Scientist: The target is an ORC1/DEAH AAA+ ATPase domain-containing protein, with this sequence: MKYHTAYTKNVAQATGIFTSLLQRSPAVPGFGLIDGRPGLGKTFATIKLLNSVDNGVYIRAVALDSAATFLDRLLKELSVRERPRAKMARFEKVLEALYDQPRVLFIDEADYYMDKPELLETLRDIHDMTGIAIILVGMDKIARKISKLPQLDSRISQRYEFQPADLEDMQIMVKELFEHGITVGDSLLRKVINETHGNYRLGAIALENIERKAKVDGIKHIDVAEYGTDHAVL

The starting nanobody is: EVQLVESGGGVVQPGGSLRLSCAASGFTFSDYIMAWYRQAAGIERELIASINSGGKTYYVDSVKGRFTISRDNSENTMYLQMNSLRAEDTGLYYCARRAITPGGRNYWGQGTLVTVSS

Modelled complex:
Amino acid sequence: MKYHTAYTKNVAQATGIFTSLLQRSPAVPGFGLIDGRPGLGKTFATIKLLNSVDNGVYIRAVALDSAATFLDRLLKELSVRERPRAKMARFEKVLEALYDQPRVLFIDEADYYMDKPELLETLRDIHDMTGIAIILVGMDKIARKISKLPQLDSRISQRYEFQPADLEDMQIMVKELFEHGITVGDSLLRKVINETHGNYRLGAIALENIERKAKVDGIKHIDVAEYGTDHAVL
Amino acid sequence: EVQLVESGGGVVQPGGSLRLSCAASGFTFSDYIMAWYRQAAGIERELIASINSGGKTYYVDSVKGRFTISRDNSENTMYLQMNSLRAEDTGLYYCARRAITPGGRNYWGQGTLVTVSS
Repeated sequence: MKYHTAYTKNVAQATGIFTSLLQRSPAVPGFGLIDGRPGLGKTFATIKLLNSVDNGVYIRAVALDSAATFLDRLLKELSVRERPRAKMARFEKVLEALYDQPRVLFIDEADYYMDKPELLETLRDIHDMTGIAIILVGMDKIARKISKLPQLDSRISQRYEFQPADLEDMQIMVKELFEHGITVGDSLLRKVINETHGNYRLGAIALENIERKAKVDGIKHIDVAEYGTDHAVL
Repeated sequence: EVQLVESGGGVVQPGGSLRLSCAASGFTFSDYIMAWYRQAAGIERELIASINSGGKTYYVDSVKGRFTISRDNSENTMYLQMNSLRAEDTGLYYCARRAITPGGRNYWGQGTLVTVSS
């Protein structure tokens, strides 16, 4: 299997949010939210979007971040050489850098920030002063946490919860990722979905097992019968 | 066509005041973040003040407390009130419509000259 991000429904929706935020009127708030359970491809989609622009910025949140440490980490990602120690001076340097070169900012695992009021205020102030798009990526419960934060919630103009893979998504993954002209029957793809519960990480493992079986057996089309009706895909 | 026209520059003594104006046309002025930049002879333009669509302001340390940025969205005009002027405030002052996206560009006026000398 090739290792690139297939254009599944989740990737298409994330791309739509990203495009909408970048093309928005400056009067429209520039926060986006991508949430969902683990293994649905949120980080892969984020990296794909990051690579689609020249000046994207990525920060993976950690539980130990403060407003001060976040600002220093952001200065590093902005390639700012002079990194002051004082928090307010760091904030001023971030604004200067973003006024000089606007960016889109991705914050992965943003759940870690939802109980940190000063850090959230800092993110809002960066957005309000610079107008940049900020995309929050988090777990399936982050939307409920954000609903209790009206100043942040009111600034989120684009939202999508990543969904489990369906049959169409699995067909796309086979079409884009298989390397040997092997096709997979719909019954076997439904078996993959049932065994993985639509998890994309587990789905990719199952598809790799199916491709390997087809290669070893020298067949170009594989469905449940060729794979083994009672044989697990995982 | 985006156009930004600065006015109000001139010669002033140290401690004096000036008010700069930027007349904007060719876009929905109220939607955009606007800024003032300054260029002293032989150096690159530097941001001095910014104002967002909601009227929230930002100032660099060297002008805080002395300069006030404002906007009148009904007149498509941004202002810079400059008080307590110093010799180091001498330079060419530019109005800008600030880009907010990667690969976007600022739009610039032609500038208005401010000279602070006795």

Every structure and binding outcome here is a computational prediction rather than a measurement.

What does P102G, in the binder's CDR3, do?

Colleague: It gives a far poorer predicted binder. The binder's Pro102 rests against the target's Leu22, Arg103 and Val104, and with glycine no reliable complex emerges. The ring probably supplies both contact surface and loop stiffness.

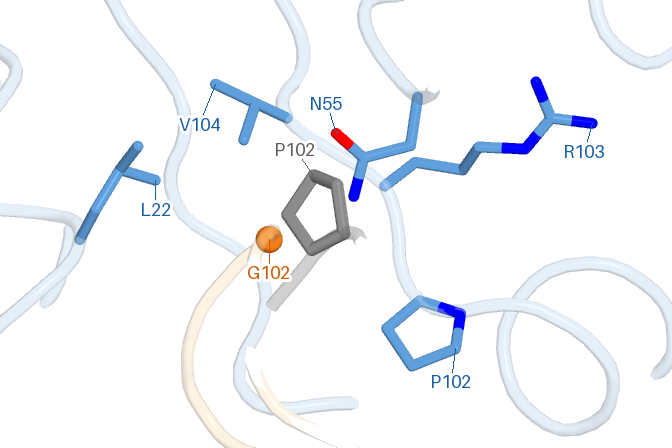
P102G, with the old side chain gray, the new residue orange, and target residues including Leu22, Arg103 and Val104 blue. Here and below, any dashes link polar atoms that lie close in one sampled model; only those that persist from model to model count as bonds in the text.

Scientist: And P102A?

Colleague: That also underperforms badly in silico, and the binder cannot be placed with confidence. A methyl group apparently cannot stand in for the ring, so the starting design remains the reference.

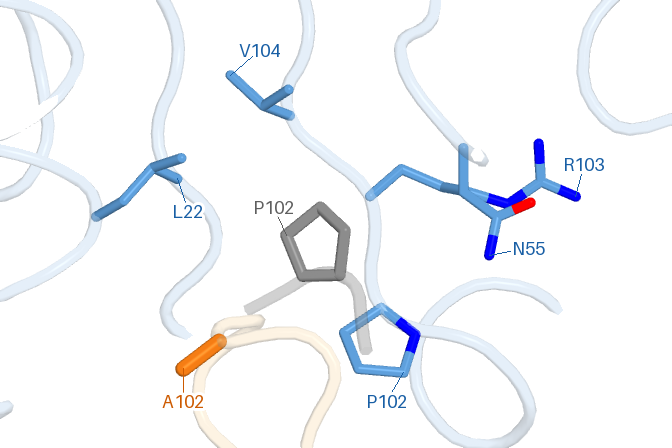
P102A laid onto the reference pose, near target Leu22, Arg103 and Val104.

Scientist: What about T101N, next door?

Colleague: It is predicted to be strongly beneficial and becomes the reference. Threonine lay against the target's Leu22, and asparagine keeps that contact while hydrogen bonding to the Leu22 backbone. That bond may contribute, but other things shift too: the binder's Ser50 loses its hydrogen bond to target Tyr99, and its Arg98 loses those to the backbone of target Leu98 and Thr130.

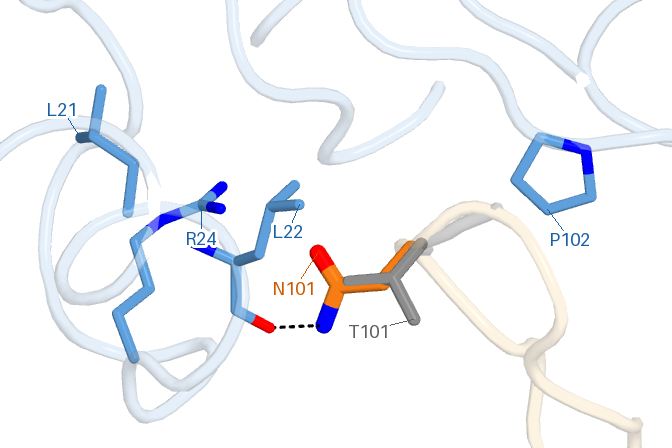
T101N beside target Leu21, Leu22, Arg24 and Pro102.

Scientist: With Asn101 in place, how does R98L in CDR3 fare?

Colleague: This mutant outperforms the reference in silico and takes its place. Arginine lay against the target's Tyr99 and bonded to its backbone, whereas leucine keeps only the packing. The binder's Ser50 and Asn106 gain hydrogen bonds to that tyrosine, although its Lys64 loses a salt bridge to target Glu92. A compact nonpolar side chain may suit the aromatic ring and let its neighbours settle.

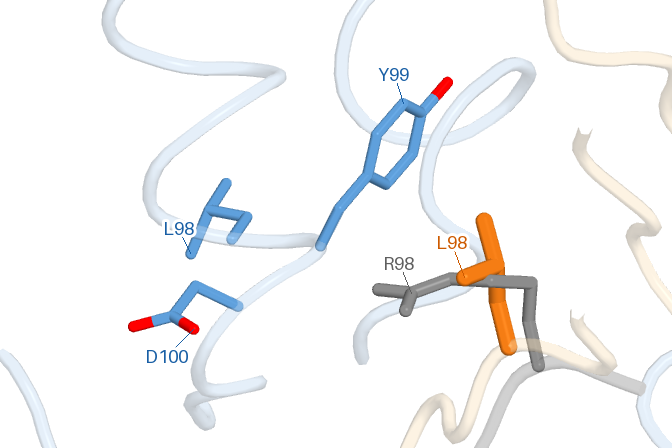
R98L with target Leu98, Tyr99 and Asp100.

Scientist: What happens with Y32K, in CDR1?

Colleague: Predicted binding is much poorer. The binder's Tyr32 sits against the target's Pro26, and the lysine mutant has no dependable pose. Aromatic rings pair well with proline, and a flexible, charged chain probably cannot offer the same flat surface.

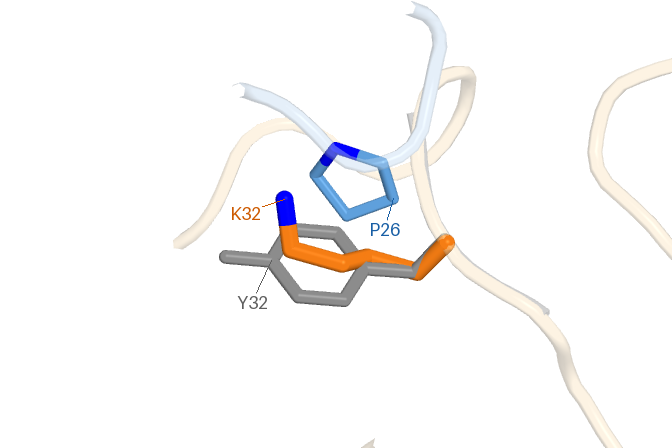
Y32K superimposed on the reference pose, beside target Pro26.

Scientist: How does P102G behave now that the reference carries T101N+R98L?

Colleague: It is again predicted to be strongly deleterious. This time there is a modelled complex, in which glycine gives up proline's contacts with target Leu22, Arg103 and Val104 and only grazes the target's Asn55 and Pro102. New contacts elsewhere, including binder Ile33 and Asn52 against target Met129, do not compensate.

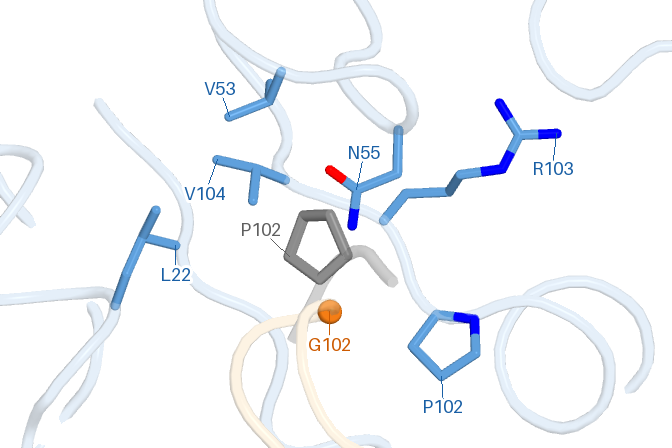
P102G among target Leu22, Asn55, Pro102, Arg103 and Val104.

Scientist: And K56G, in CDR2?

Colleague: It underperforms by a wide margin in silico. The binder's Lys56 forms a salt bridge with target Asp125 and leans on Met129, and with glycine no convincing complex is found. The charge and the long hydrocarbon stem go together, and the backbone becomes freer, so any of these could be responsible.

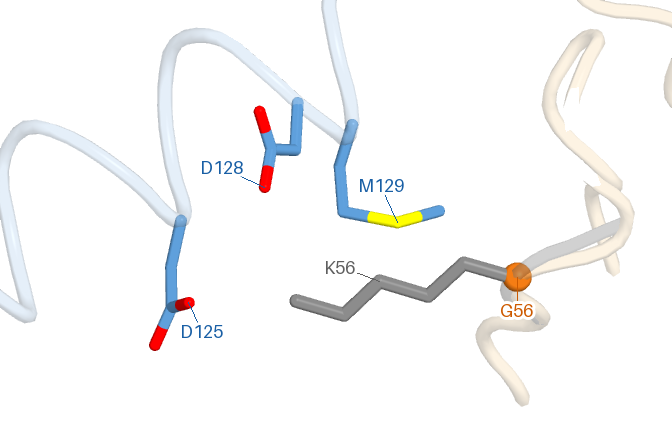
K56G laid onto the reference pose, with target Asp125, Asp128 and Met129.

Scientist: Back in CDR3, what does N101Y do?

Colleague: The result is a far poorer predicted binder. Asparagine touches target Leu22 and bonds to its backbone, while tyrosine leaves the binder's placement uncertain. The ring may be too bulky for a spot that accommodates threonine and asparagine.

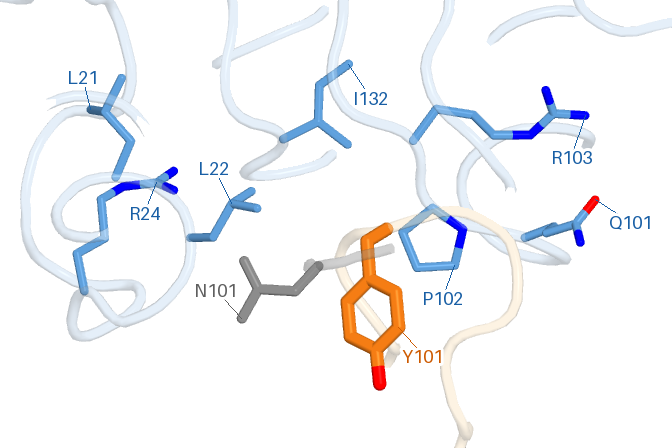
N101Y overlaid on the reference pose, near target Leu21, Leu22, Arg24 and Arg103.

Scientist: What about I100T, in the same loop?

Colleague: That replacement is predicted to be highly deleterious. The binder's Ile100 spans the target's Pro26 and Gly131, but threonine reaches only Gly131. A hydrogen bond from binder Asp31 to target Ser25 also disappears. The shorter, more polar side chain probably covers this nonpolar patch less well.

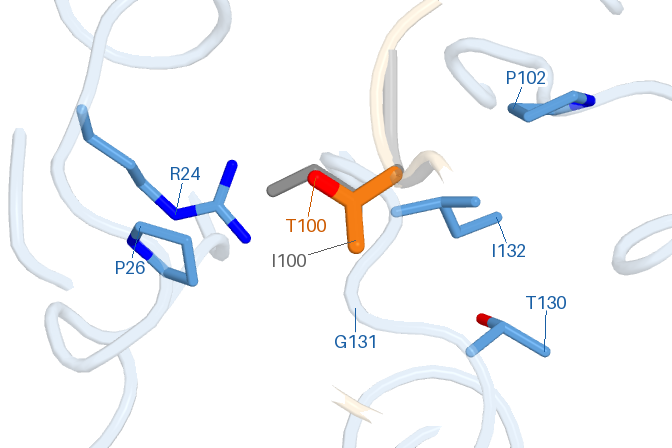
I100T with target residues including Pro26, Thr130, Gly131 and Ile132.

Scientist: How does Y58F, in CDR2, compare?

Colleague: It is a better predicted binder and becomes the reference. Both rings lie against Glu92 and Leu95 on a target helix, so the contacts do not explain the gain. Tyrosine's hydroxyl bonded to Glu92 in the starting design but no longer does by this stage, and shedding an unpaired polar group may make burial easier. The bond from binder Asp31 to target Ser25 is lost here too, so it seems dispensable.

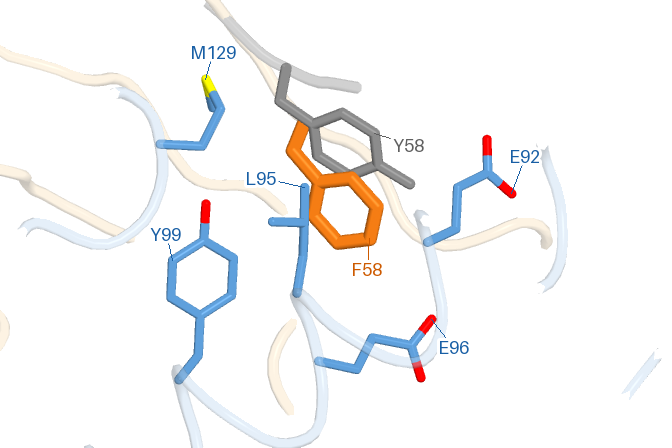
Y58F beside target Glu92, Leu95, Glu96, Tyr99 and Met129.

Scientist: On top of T101N+R98L+Y58F, what does A99K in CDR3 do?

Colleague: It underperforms the reference in silico. The binder's Ala99 only brushes the target's Pro102 and Thr130. Lysine makes fuller contact with that proline, and the binder's own Pro102 gains contact with target Asn55. Added contacts do not account for a decline, though confining a long, charged chain could carry a cost.

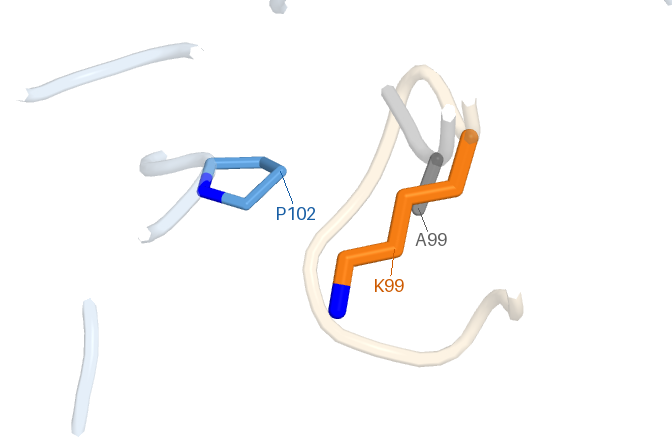
A99K next to the target's Pro102.

Scientist: And L98G, one position earlier?

Colleague: A large deleterious effect is predicted. Glycine removes the side chain that lay against target Tyr99, and no trustworthy pose remains. Lost packing and a looser CDR3 are both plausible causes.

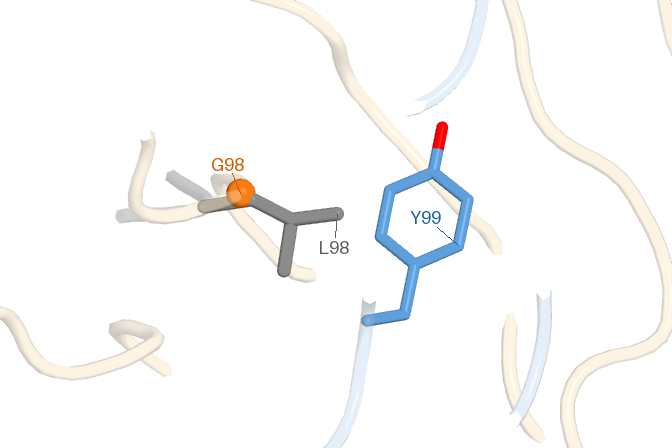
L98G with target Tyr99.

Scientist: What comes of D31N, in CDR1?

Colleague: It makes a much poorer predicted binder. The binder's Asp31 only skims target Ser25, Pro26 and Ala27, yet the asparagine mutant cannot be placed reliably. The negative charge may matter, but such light contacts do not show why.

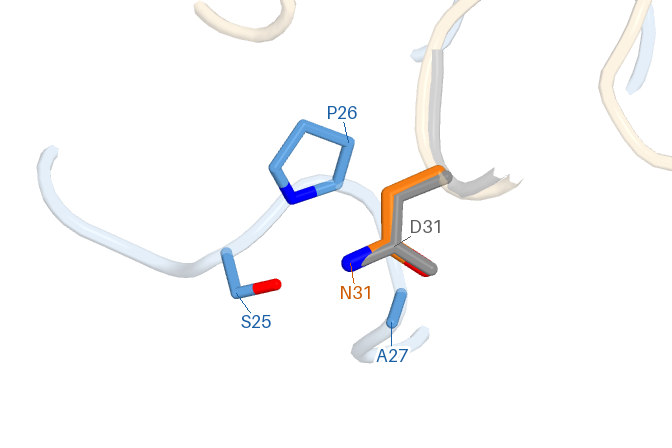
D31N laid onto the reference pose, near target Ser25, Pro26 and Ala27.

Scientist: What about L98F, in CDR3?

Colleague: In silico it underperforms severely. Phenylalanine meets target Tyr99 as leucine does, and binder Pro102 gains contact with target Asn55, so no lost contact explains it. Since leucine is favored over arginine, glycine and phenylalanine, I infer that the site suits a medium-sized aliphatic side chain.

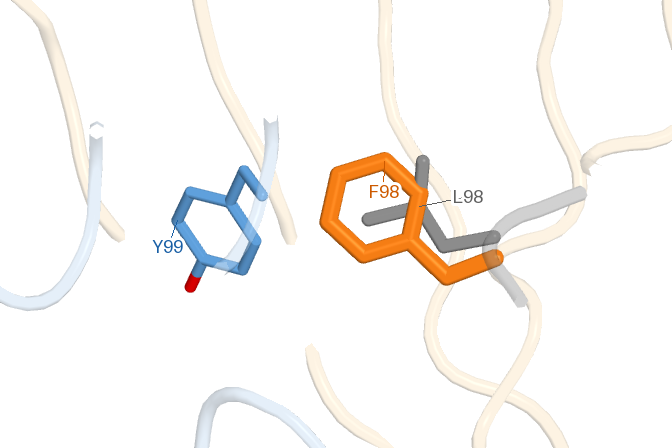
L98F beside target Tyr99.

Scientist: And N101Q, further along that loop?

Colleague: It is predicted to be about neutral, and the reference keeps asparagine. Glutamine loses the backbone hydrogen bond and makes only glancing contact with the target's Leu22, Arg24 and Pro102. That bond alone is therefore unlikely to explain asparagine's advantage over threonine. The position may simply suit an amide better than a beta-branched or aromatic side chain.

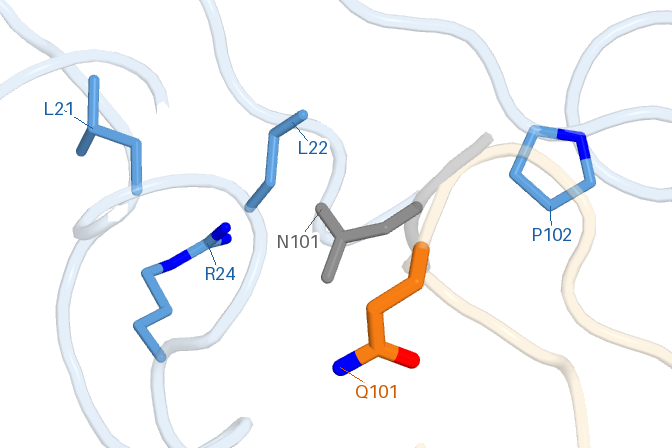
N101Q with target Leu21, Leu22, Arg24 and Pro102.

Scientist: Which design ranks highest overall?

Colleague: The one carrying Y58F+R98L+T101N, a far better predicted binder than the start, with a confidently modelled interface. Its sequence is: EVQLVESGGGVVQPGGSLRLSCAASGFTFSDYIMAWYRQAAGIERELIASINSGGKTFYVDSVKGRFTISRDNSENTMYLQMNSLRAEDTGLYYCARLAINPGGRNYWGQGTLVTVSS

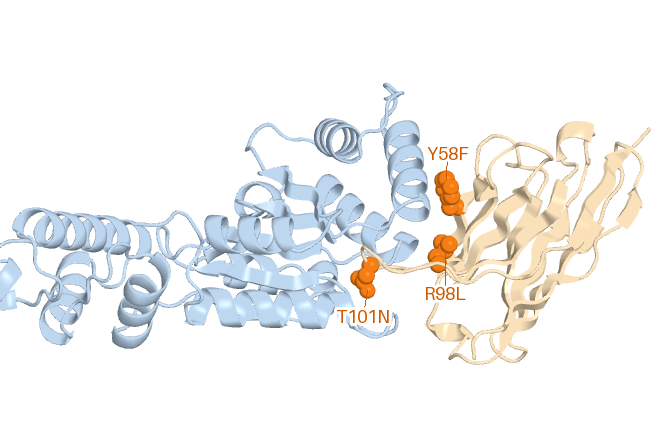
The whole final complex, with the target pale blue, the binder pale orange and the side chains that differ from the start as orange spheres.

Scientist: What does this target want from a binder?

Colleague: The predictions favor closely fitted nonpolar contacts, especially from CDR3. That means leucine at binder position 98 against target Tyr99, isoleucine at 100 across target Pro26 and Gly131, and proline at 102 against target Arg103 and Val104. At 101 they favor an amide, either asparagine or glutamine, near target Leu22.

In the other loops, they favor the binder's Tyr32 on target Pro26, its Phe58 on target Glu92 and Leu95, and keeping its Asp31. Binder Lys56 is also preferred to glycine and lies on target Met129, although its salt bridge is absent from the final model. The binder's Ile33, Leu47, Ser50 and Asn52 complete the interface, but no mutant tests them.

The predictions argue against glycine at binder positions 56, 98 or 102, alanine at 102, threonine at 100, aromatic bulk at 98 or 101, and lysine at 32 or 99. On this surface, side-chain size and shape appear to matter more for predicted binding than simply adding contacts.